Student: What surface does this minibinder cover on its target, carbon monoxide dehydrogenase subunit G from Sulfuracidifex?

The target sequence is: MELQGEEKIKDDTKLIEFLSKKENLICCIPGVVEKDGDKFLSKTKVGFISLELKGEIKDFQVDGNKFINVIEIQGAGMEITVKTTLEVEKMILKWKVEYQAEGGLAQSFKKIIDSQAEKVAKDIINCSLQKSGALS

The starting binder, 87 residues long, is: NNLEDLRIQRRELRRLRERLREIRREYRREIRRARGEEDRRRIRRRYEGRMAREFRRLLRFLEQFGNEEILQEAGETLLAFVVALEQ

In silico complex, binder last:
Amino acid sequence: MELQGEEKIKDDTKLIEFLSKKENLICCIPGVVEKDGDKFLSKTKVGFISLELKGEIKDFQVDGNKFINVIEIQGAGMEITVKTTLEVEKMILKWKVEYQAEGGLAQSFKKIIDSQAEKVAKDIINCSLQKSGALS
Amino acid sequence: NNLEDLRIQRRELRRLRERLREIRREYRREIRRARGEEDRRRIRRRYEGRMAREFRRLLRFLEQFGNEEILQEAGETLLAFVVALEQ
Repeated sequence: MELQGEEKIKDDTKLIEFLSKKENLICCIPGVVEKDGDKFLSKTKVGFISLELKGEIKDFQVDGNKFINVIEIQGAGMEITVKTTLEVEKMILKWKVEYQAEGGLAQSFKKIIDSQAEKVAKDIINCSLQKSGALS
Repeated sequence: NNLEDLRIQRRELRRLRERLREIRREYRREIRRARGEEDRRRIRRRYEGRMAREFRRLLRFLEQFGNEEILQEAGETLLAFVVALEQ
């Protein structure tokens, strides 16, 4: 599955500096209550259901104004791999998120995963724009 | 008619909850006899599979009605039972 978008920003340099630090990515993941290096624990809700998700950054690449990260998330009988591609250029942030769910329950939870993926992706982008000072 | 369709969907969702509760009771009996963490994981995966099969059977039936609220409630029902197995 794939999501993508573009955001207008007011400062390429500030956003590039922000996105270049792995710790800043973790700080913008919703619901993080514990972290240890590349690993983190997130508490989240789906409807009235509370669940704990274990996450790990498996890859983090910075190439000038281009950024790629891969996060693996585990919980509720599933493993979800999320690849994020970012590009900052000419006062625009272009972003793309590709995700794949595996496990015996992945098909059963497909609609919930798709809905949550869009919400979380937008939350991380908005957090990044706000904390970097690049929000236009 | 739409009211009769909704009554059918609600009844089947109640039946799903009943079946999932039965599966959970069996799980609770089995997990008490588990020998170590590997055995607990094996039992949990087996019962997740049983719950998923009941859910998929109902999902195929419910999709024909196109009621997104009922479909959402069904998915949340399964999630609640699956999360409970991790406790």

Tutor: It covers a largely hydrophobic patch, with the target's Val46 and Ile49 on strands and its Leu105 and Phe109 on a helix. That helix also offers polar Ser108 and charged Lys111, and a loop exposes backbone around Ala76. The binder lays its second and third helices over this surface. All the structures and binding effects we discuss are computed, and none is measured.

Student: What happens with glutamine in place of the binder's Ala52 and aspartate in place of its Gln72?

Tutor: The design badly underperforms the start in silico. Ala52, on helix 2, grazes the target's Gly104, Leu105 and Ser108, while Gln72, on helix 3, has no stable partner. The variant cannot be placed reliably on the target, so contacts don't explain the loss. The start remains the working design.

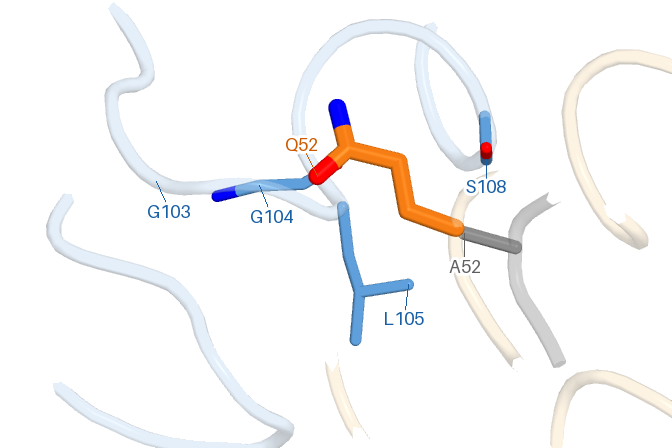
Glutamine in place of Ala52, overlaid on the earlier pose, with the old side chain gray, the new one orange, and target Gly104, Leu105 and Ser108 blue. These views use one predicted model apiece and draw its polar contacts as dashes; the text counts only contacts that most of the models share.

Student: And tyrosine in place of Glu48, again with aspartate in place of Gln72?

Tutor: That pair is predicted to boost binding, and both changes enter the working design. On helix 2, Glu48 rests against the target's Leu105, and the tyrosine ring reaches Gly77 as well. Asp72 gains a salt bridge to the target's Lys111. Broader packing and charge pairing could each contribute.

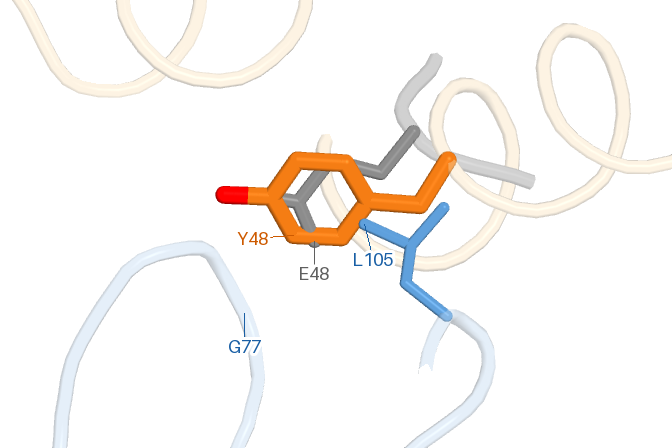
Tyrosine in place of Glu48, beside target Gly77 and Leu105.

Student: What about phenylalanine in place of Glu68 and arginine in place of Glu86?

Tutor: Predicted binding falls sharply, and neither is kept. Both glutamates sit on helix 3: Glu68 pairs with the target's Lys111, and Glu86 hydrogen-bonds to the backbone of its Ala76 and Gly77. No dependable pose emerges, but phenylalanine cannot form a salt bridge, and arginine cannot accept hydrogen bonds as a carboxylate does.

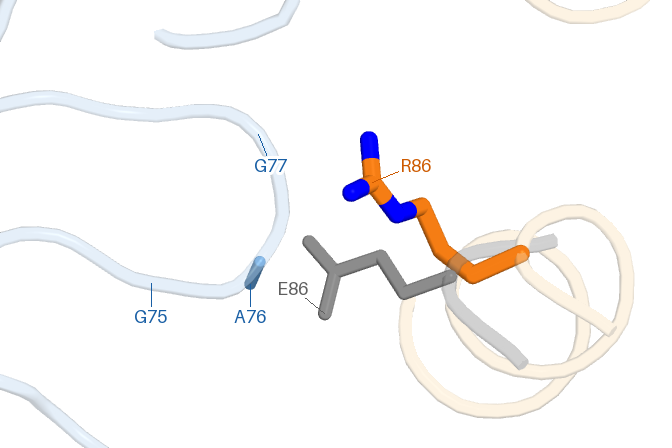
Arginine in place of Glu86, near target Gly75, Ala76 and Gly77.

Student: How do tryptophan in place of Ala52 and valine in place of Glu76 fare?

Tutor: They underperform the working design by a wide margin in silico and are dropped. Glu76, on helix 3, lies against the target's Ile49. The variant's placement is uncertain, though tryptophan may be too bulky for the space around alanine.

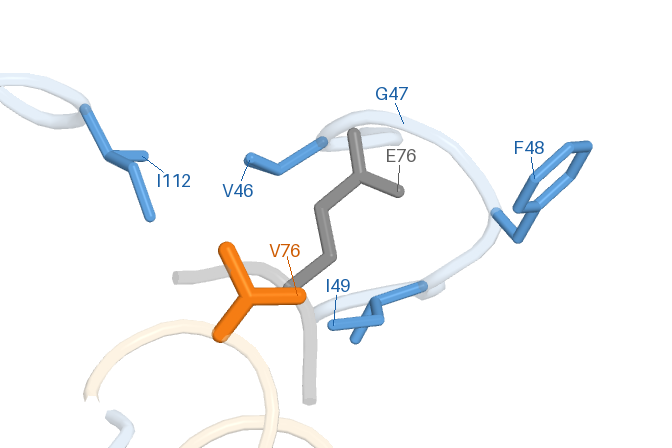
Valine in place of Glu76, with target Val46, Ile49 and Ile112.

Student: What of lysine in place of Arg56 and glutamate in place of Leu71?

Tutor: This design outperforms the working design in silico and replaces it. Neither position 56 on helix 2 nor position 71 on helix 3 touches the target consistently, before or after, so the contacts leave the gain unexplained.

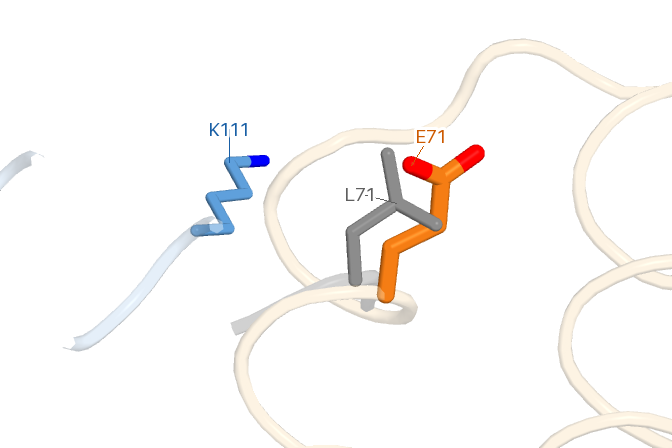
Glutamate in place of Leu71, shown with target Lys111.

Student: Suppose we have arginine in place of Glu68 and asparagine in place of Ala80?

Tutor: They are predicted to diminish binding greatly, so the working design stands. In it, Glu68 only brushes the target's Lys111, and Ala80 sits against its Ile49. The new contacts are unresolved. Arginine might repel the lysine, or the larger, polar asparagine might fit poorly beside isoleucine.

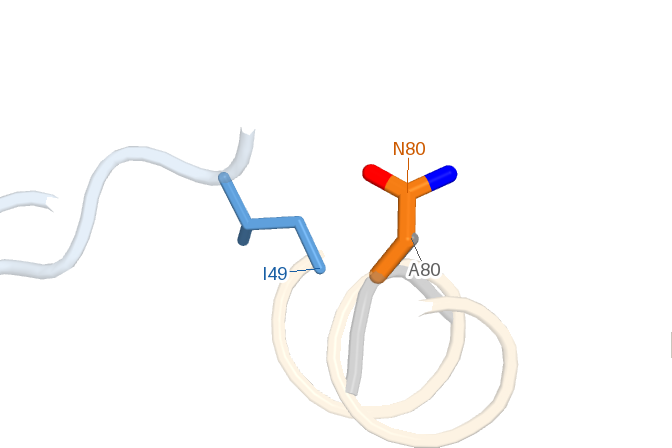
Asparagine in place of Ala80, next to target Ile49.

Student: And lysine in place of Asp72, with glutamine in place of Glu76?

Tutor: The pair underperforms in silico and is set aside. Lys72 loses the salt bridge to the target's Lys111, although the binder's Glu71 picks one up. Gln76 trades packing against the target's Ile49 for glancing contact with Val46, Gly47, Ile49 and Ile112. The substitute bridge apparently doesn't make up for those losses.

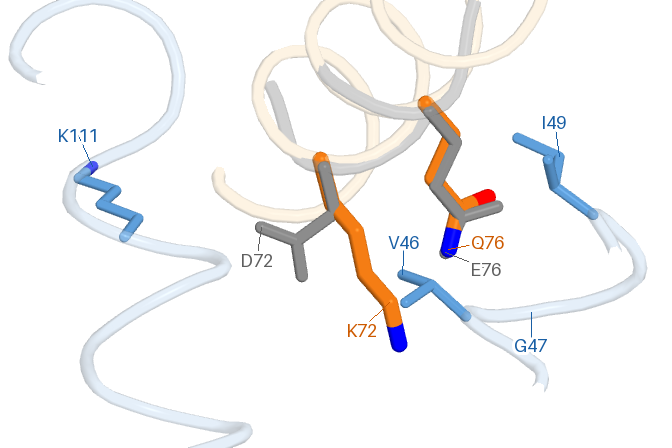
Glutamine in place of Glu76 and lysine in place of Asp72, with target Val46, Ile49 and Lys111.

Student: What follows from proline in place of Ala80 and glycine in place of Glu86?

Tutor: A steep drop in predicted binding, so neither stays. There is no trustworthy pose to inspect. Proline could distort helix 3 where it meets the target's Ile49, and glycine has no side chain to reach the target's loop backbone.

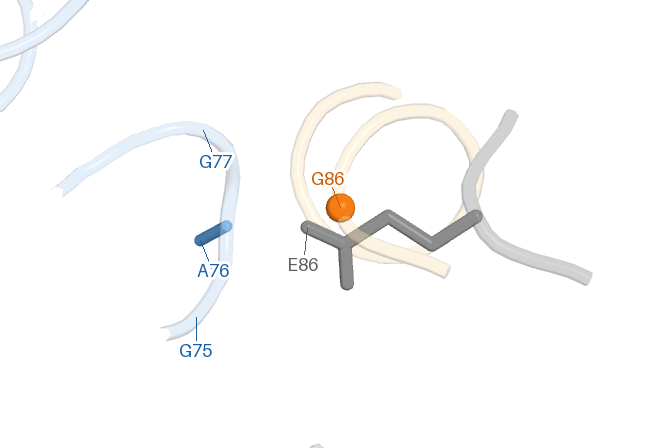
Glycine in place of Glu86, overlaid on the earlier pose near target Gly75, Ala76 and Gly77.

Student: What if glycine in place of Glu86 comes with leucine in place of Phe55?

Tutor: That also underperforms heavily in silico and is discarded. On helix 2, Leu55 lies against the target's Ser108 as Phe55 does, but Gly86 gives up the hydrogen bonds to its Ala76 and Gly77. Their loss is a likely cause, though removing the aromatic ring may also matter.

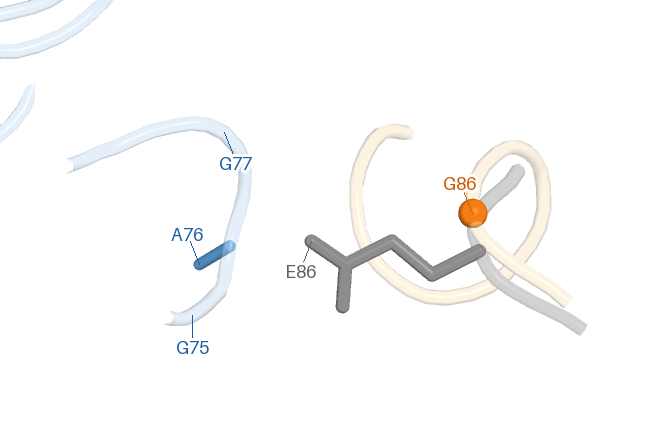
Glycine in place of Glu86, with target Gly75, Ala76 and Gly77.

Student: How about arginine in place of Phe55 and glutamine in place of Glu76?

Tutor: Binding is predicted to be much weaker, and the working design is unchanged. The original residues lean on the target's Ser108 and Ile49, respectively. Flexible, charged arginine may be a poor substitute for a flat ring, but without a reliable pose that is conjecture.

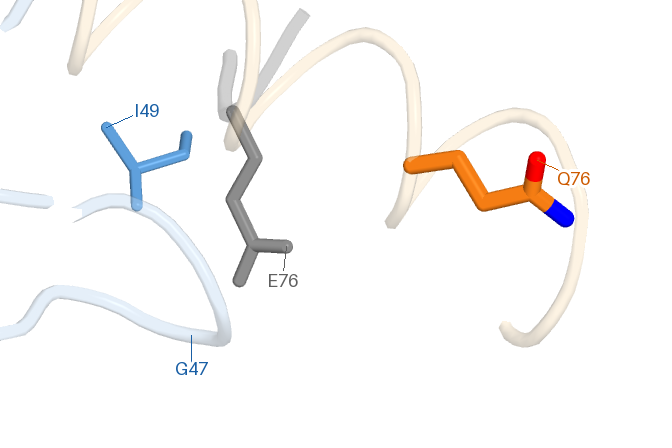
Glutamine in place of Glu76, overlaid on the earlier pose beside target Gly47 and Ile49.

Student: And alanine in place of Glu71, with proline in place of the binder's Gly75?

Tutor: In silico it underperforms severely, so both are left behind. Position 71 has no lasting contact either way. Gly75, on helix 3, skims the target's Phe109 and Ile112, while proline settles against Ile112. Proline lacks the backbone hydrogen that a helix needs for bonding, which may outweigh that packing.

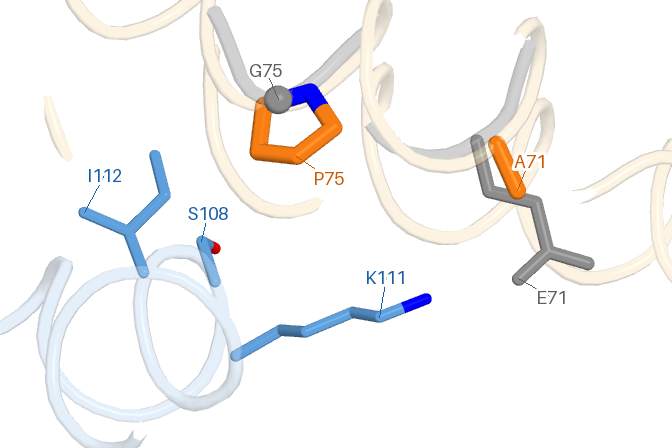
Proline in place of Gly75 and alanine in place of Glu71, with target Ser108, Lys111 and Ile112.

Student: What do tyrosine in place of Phe55 and leucine in place of Glu76 do?

Tutor: Together they are predicted to boost binding, and both carry forward. Tyr55 keeps a ring against the target's Ser108. Leu76 retains the contact with its Ile49 and adds Val46. Exchanging a charge for a hydrocarbon plausibly suits those nonpolar residues, although the two changes' shares can't be separated.

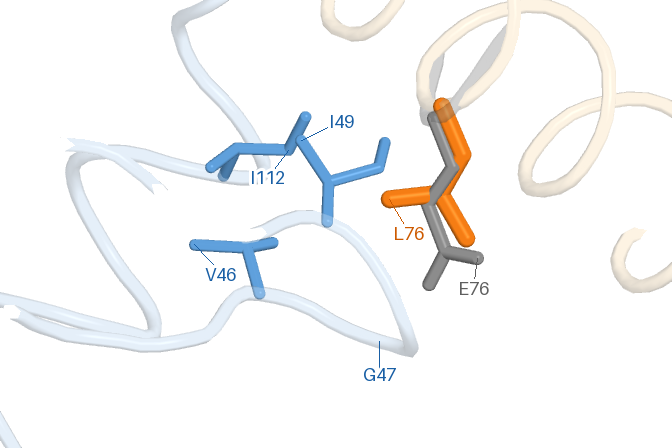
Leucine in place of Glu76, with target Val46, Ile49 and Ile112.

Student: What about leucine in place of both Ala52 and Ala80?

Tutor: The design falls far below the working design in silico and isn't kept. Ala52 lightly touches the target's Leu105 and Ser108, and Ala80 meets its Ile49. The variant finds no convincing position, perhaps because branched leucine crowds one site or both.

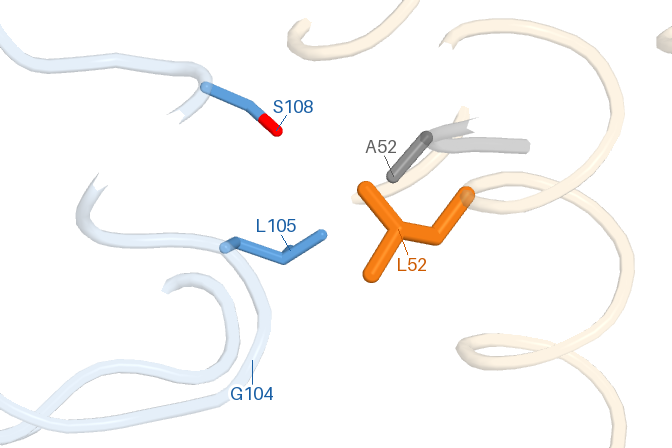
Leucine in place of Ala52, near target Gly104, Leu105 and Ser108.

Student: And methionine in place of Glu68, plus phenylalanine in place of Leu78?

Tutor: They are predicted to diminish binding substantially, and both are dropped. Met68 brushes the target's Lys111 as glutamate does. On helix 3, Phe78 keeps leucine's contact with the target's Phe109 and adds Ser108, while the binder's Leu79 reaches the target's Leu51. These added contacts don't account for the decline.

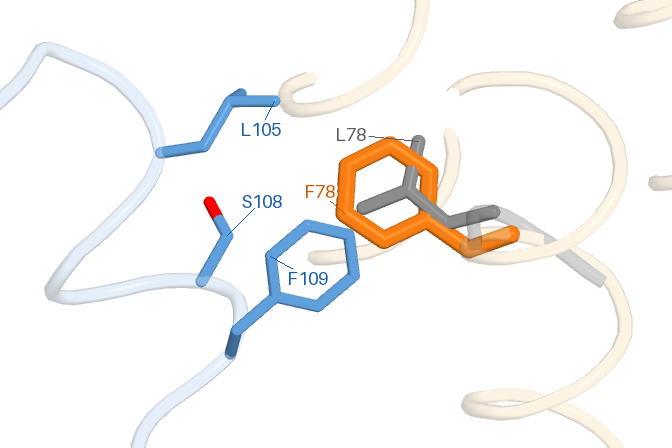
Phenylalanine in place of Leu78, with target Leu105, Ser108 and Phe109.

Student: How does phenylalanine in place of Leu79 do with lysine in place of Glu86?

Tutor: It greatly underperforms in silico, leaving the working design as it is. Leu79, on helix 3, nestles among the target's Val46, Ile49 and Phe109. Phenylalanine also reaches Leu51, Ala76 and Ile112, and the binder's Val83 meets Ile49. But Lys86 lets go of the target's loop, suggesting that either the lost hydrogen bonds or the ring's bulk outweighs the extra packing.

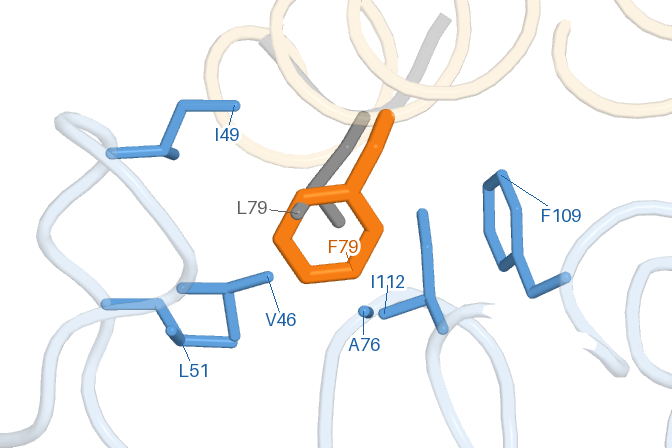
Phenylalanine in place of Leu79, among target Val46, Ile49, Leu51, Ala76, Phe109 and Ile112.

Student: What about leucine in place of Ala52 and aspartate in place of Glu86?

Tutor: Predicted binding is greatly diminished, and neither is adopted. The pose is too uncertain to read. Aspartate keeps the charge but may be too short to reach the target's Ala76 and Gly77, or leucine may fit badly by its Leu105 and Ser108.

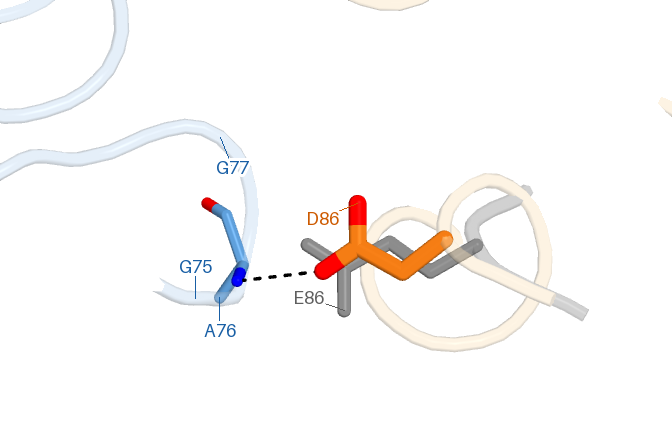
Aspartate in place of Glu86, near target Gly75, Ala76 and Gly77.

Student: And glutamine in place of Ala52, with valine in place of the binder's Gly75?

Tutor: This outperforms the working design in silico and takes over. Where alanine makes only light contact, Gln52 rests on the target's Leu105 and hydrogen-bonds to Ser108 and the backbone of Gly104. Val75 presses against the target's Phe109 and Ile112, probably filling space that glycine leaves empty. The binder's Val83 also gains contact with the target's Leu51.

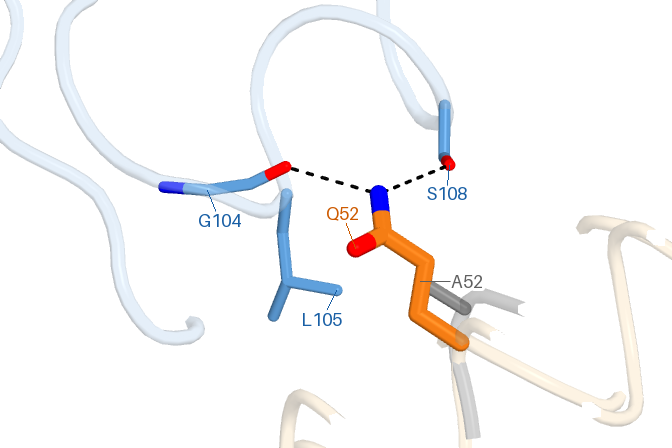
Glutamine in place of Ala52, with target Gly104, Leu105 and Ser108.

Student: What happens with arginine in place of Lys56 and lysine in place of Glu86?

Tutor: A large loss of binding is predicted, so neither is retained. Lys56 just grazes the target's Gln107 and Ser108, whereas Glu86 bonds to its loop backbone. The variant has no well-defined placement, but losing that carboxylate seems the likelier cause.

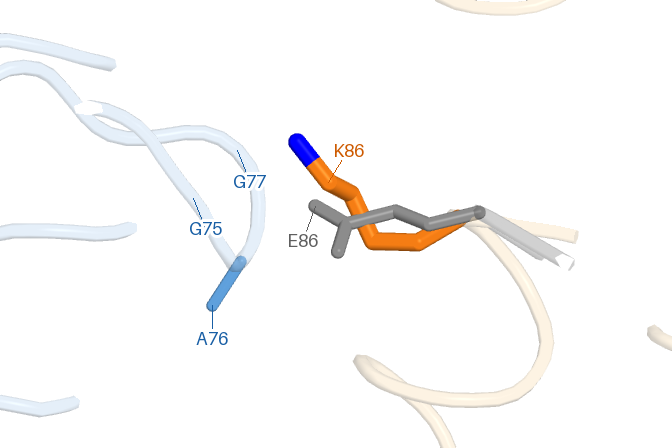
Lysine in place of Glu86, overlaid on the earlier pose near target Gly75, Ala76 and Gly77.

Student: Which design comes out best overall?

Tutor: The one carrying Tyr48, Gln52, Tyr55, Lys56, Glu71, Asp72, Val75 and Leu76. It far outperforms the start in silico, and its interface is predicted with confidence.

Its sequence is: NNLEDLRIQRRELRRLRERLREIRREYRREIRRARGEEDRRRIRRRYYGRMQREYKRLLRFLEQFGNEEIEDEAVLTLLAFVVALEQ

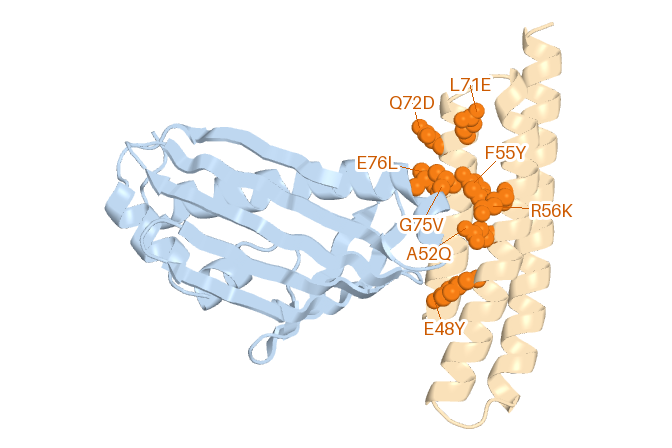
The whole final complex, with the target pale blue, the binder pale orange, and side chains that differ from the start as orange spheres.

Student: So what does this target want from a binder?

Tutor: The predictions favor a nonpolar face on helix 3, built from small and medium side chains. The binder's Val75, Leu78, Leu79 and Val82 surround the target's Phe109. Its Leu76, Leu79 and Ala80 cover the target's Ile49, and its Val83 meets Leu51.

Around that core, they favor glutamate at binder position 86 for the backbone of the target's Ala76 and Gly77, and aspartate at 72 for its Lys111. On helix 2, they favor aromatic rings at 48 and 55, against the target's Leu105 and Ser108, with a hydrogen-bonding glutamine at 52. Context matters, since Gln52 and Asp72 together fare very poorly in the starting binder, yet both belong to the best design.

Because the changes come in pairs, each warning is an inference. Still, the predictions favor keeping Glu86, as every design that replaces it does far worse. They also favor avoiding proline in helix 3, positive charge at 68 or 72, leucine or tryptophan at 52, loss of the ring at 55, phenylalanine at 78 or 79, and side chains larger than alanine at 80.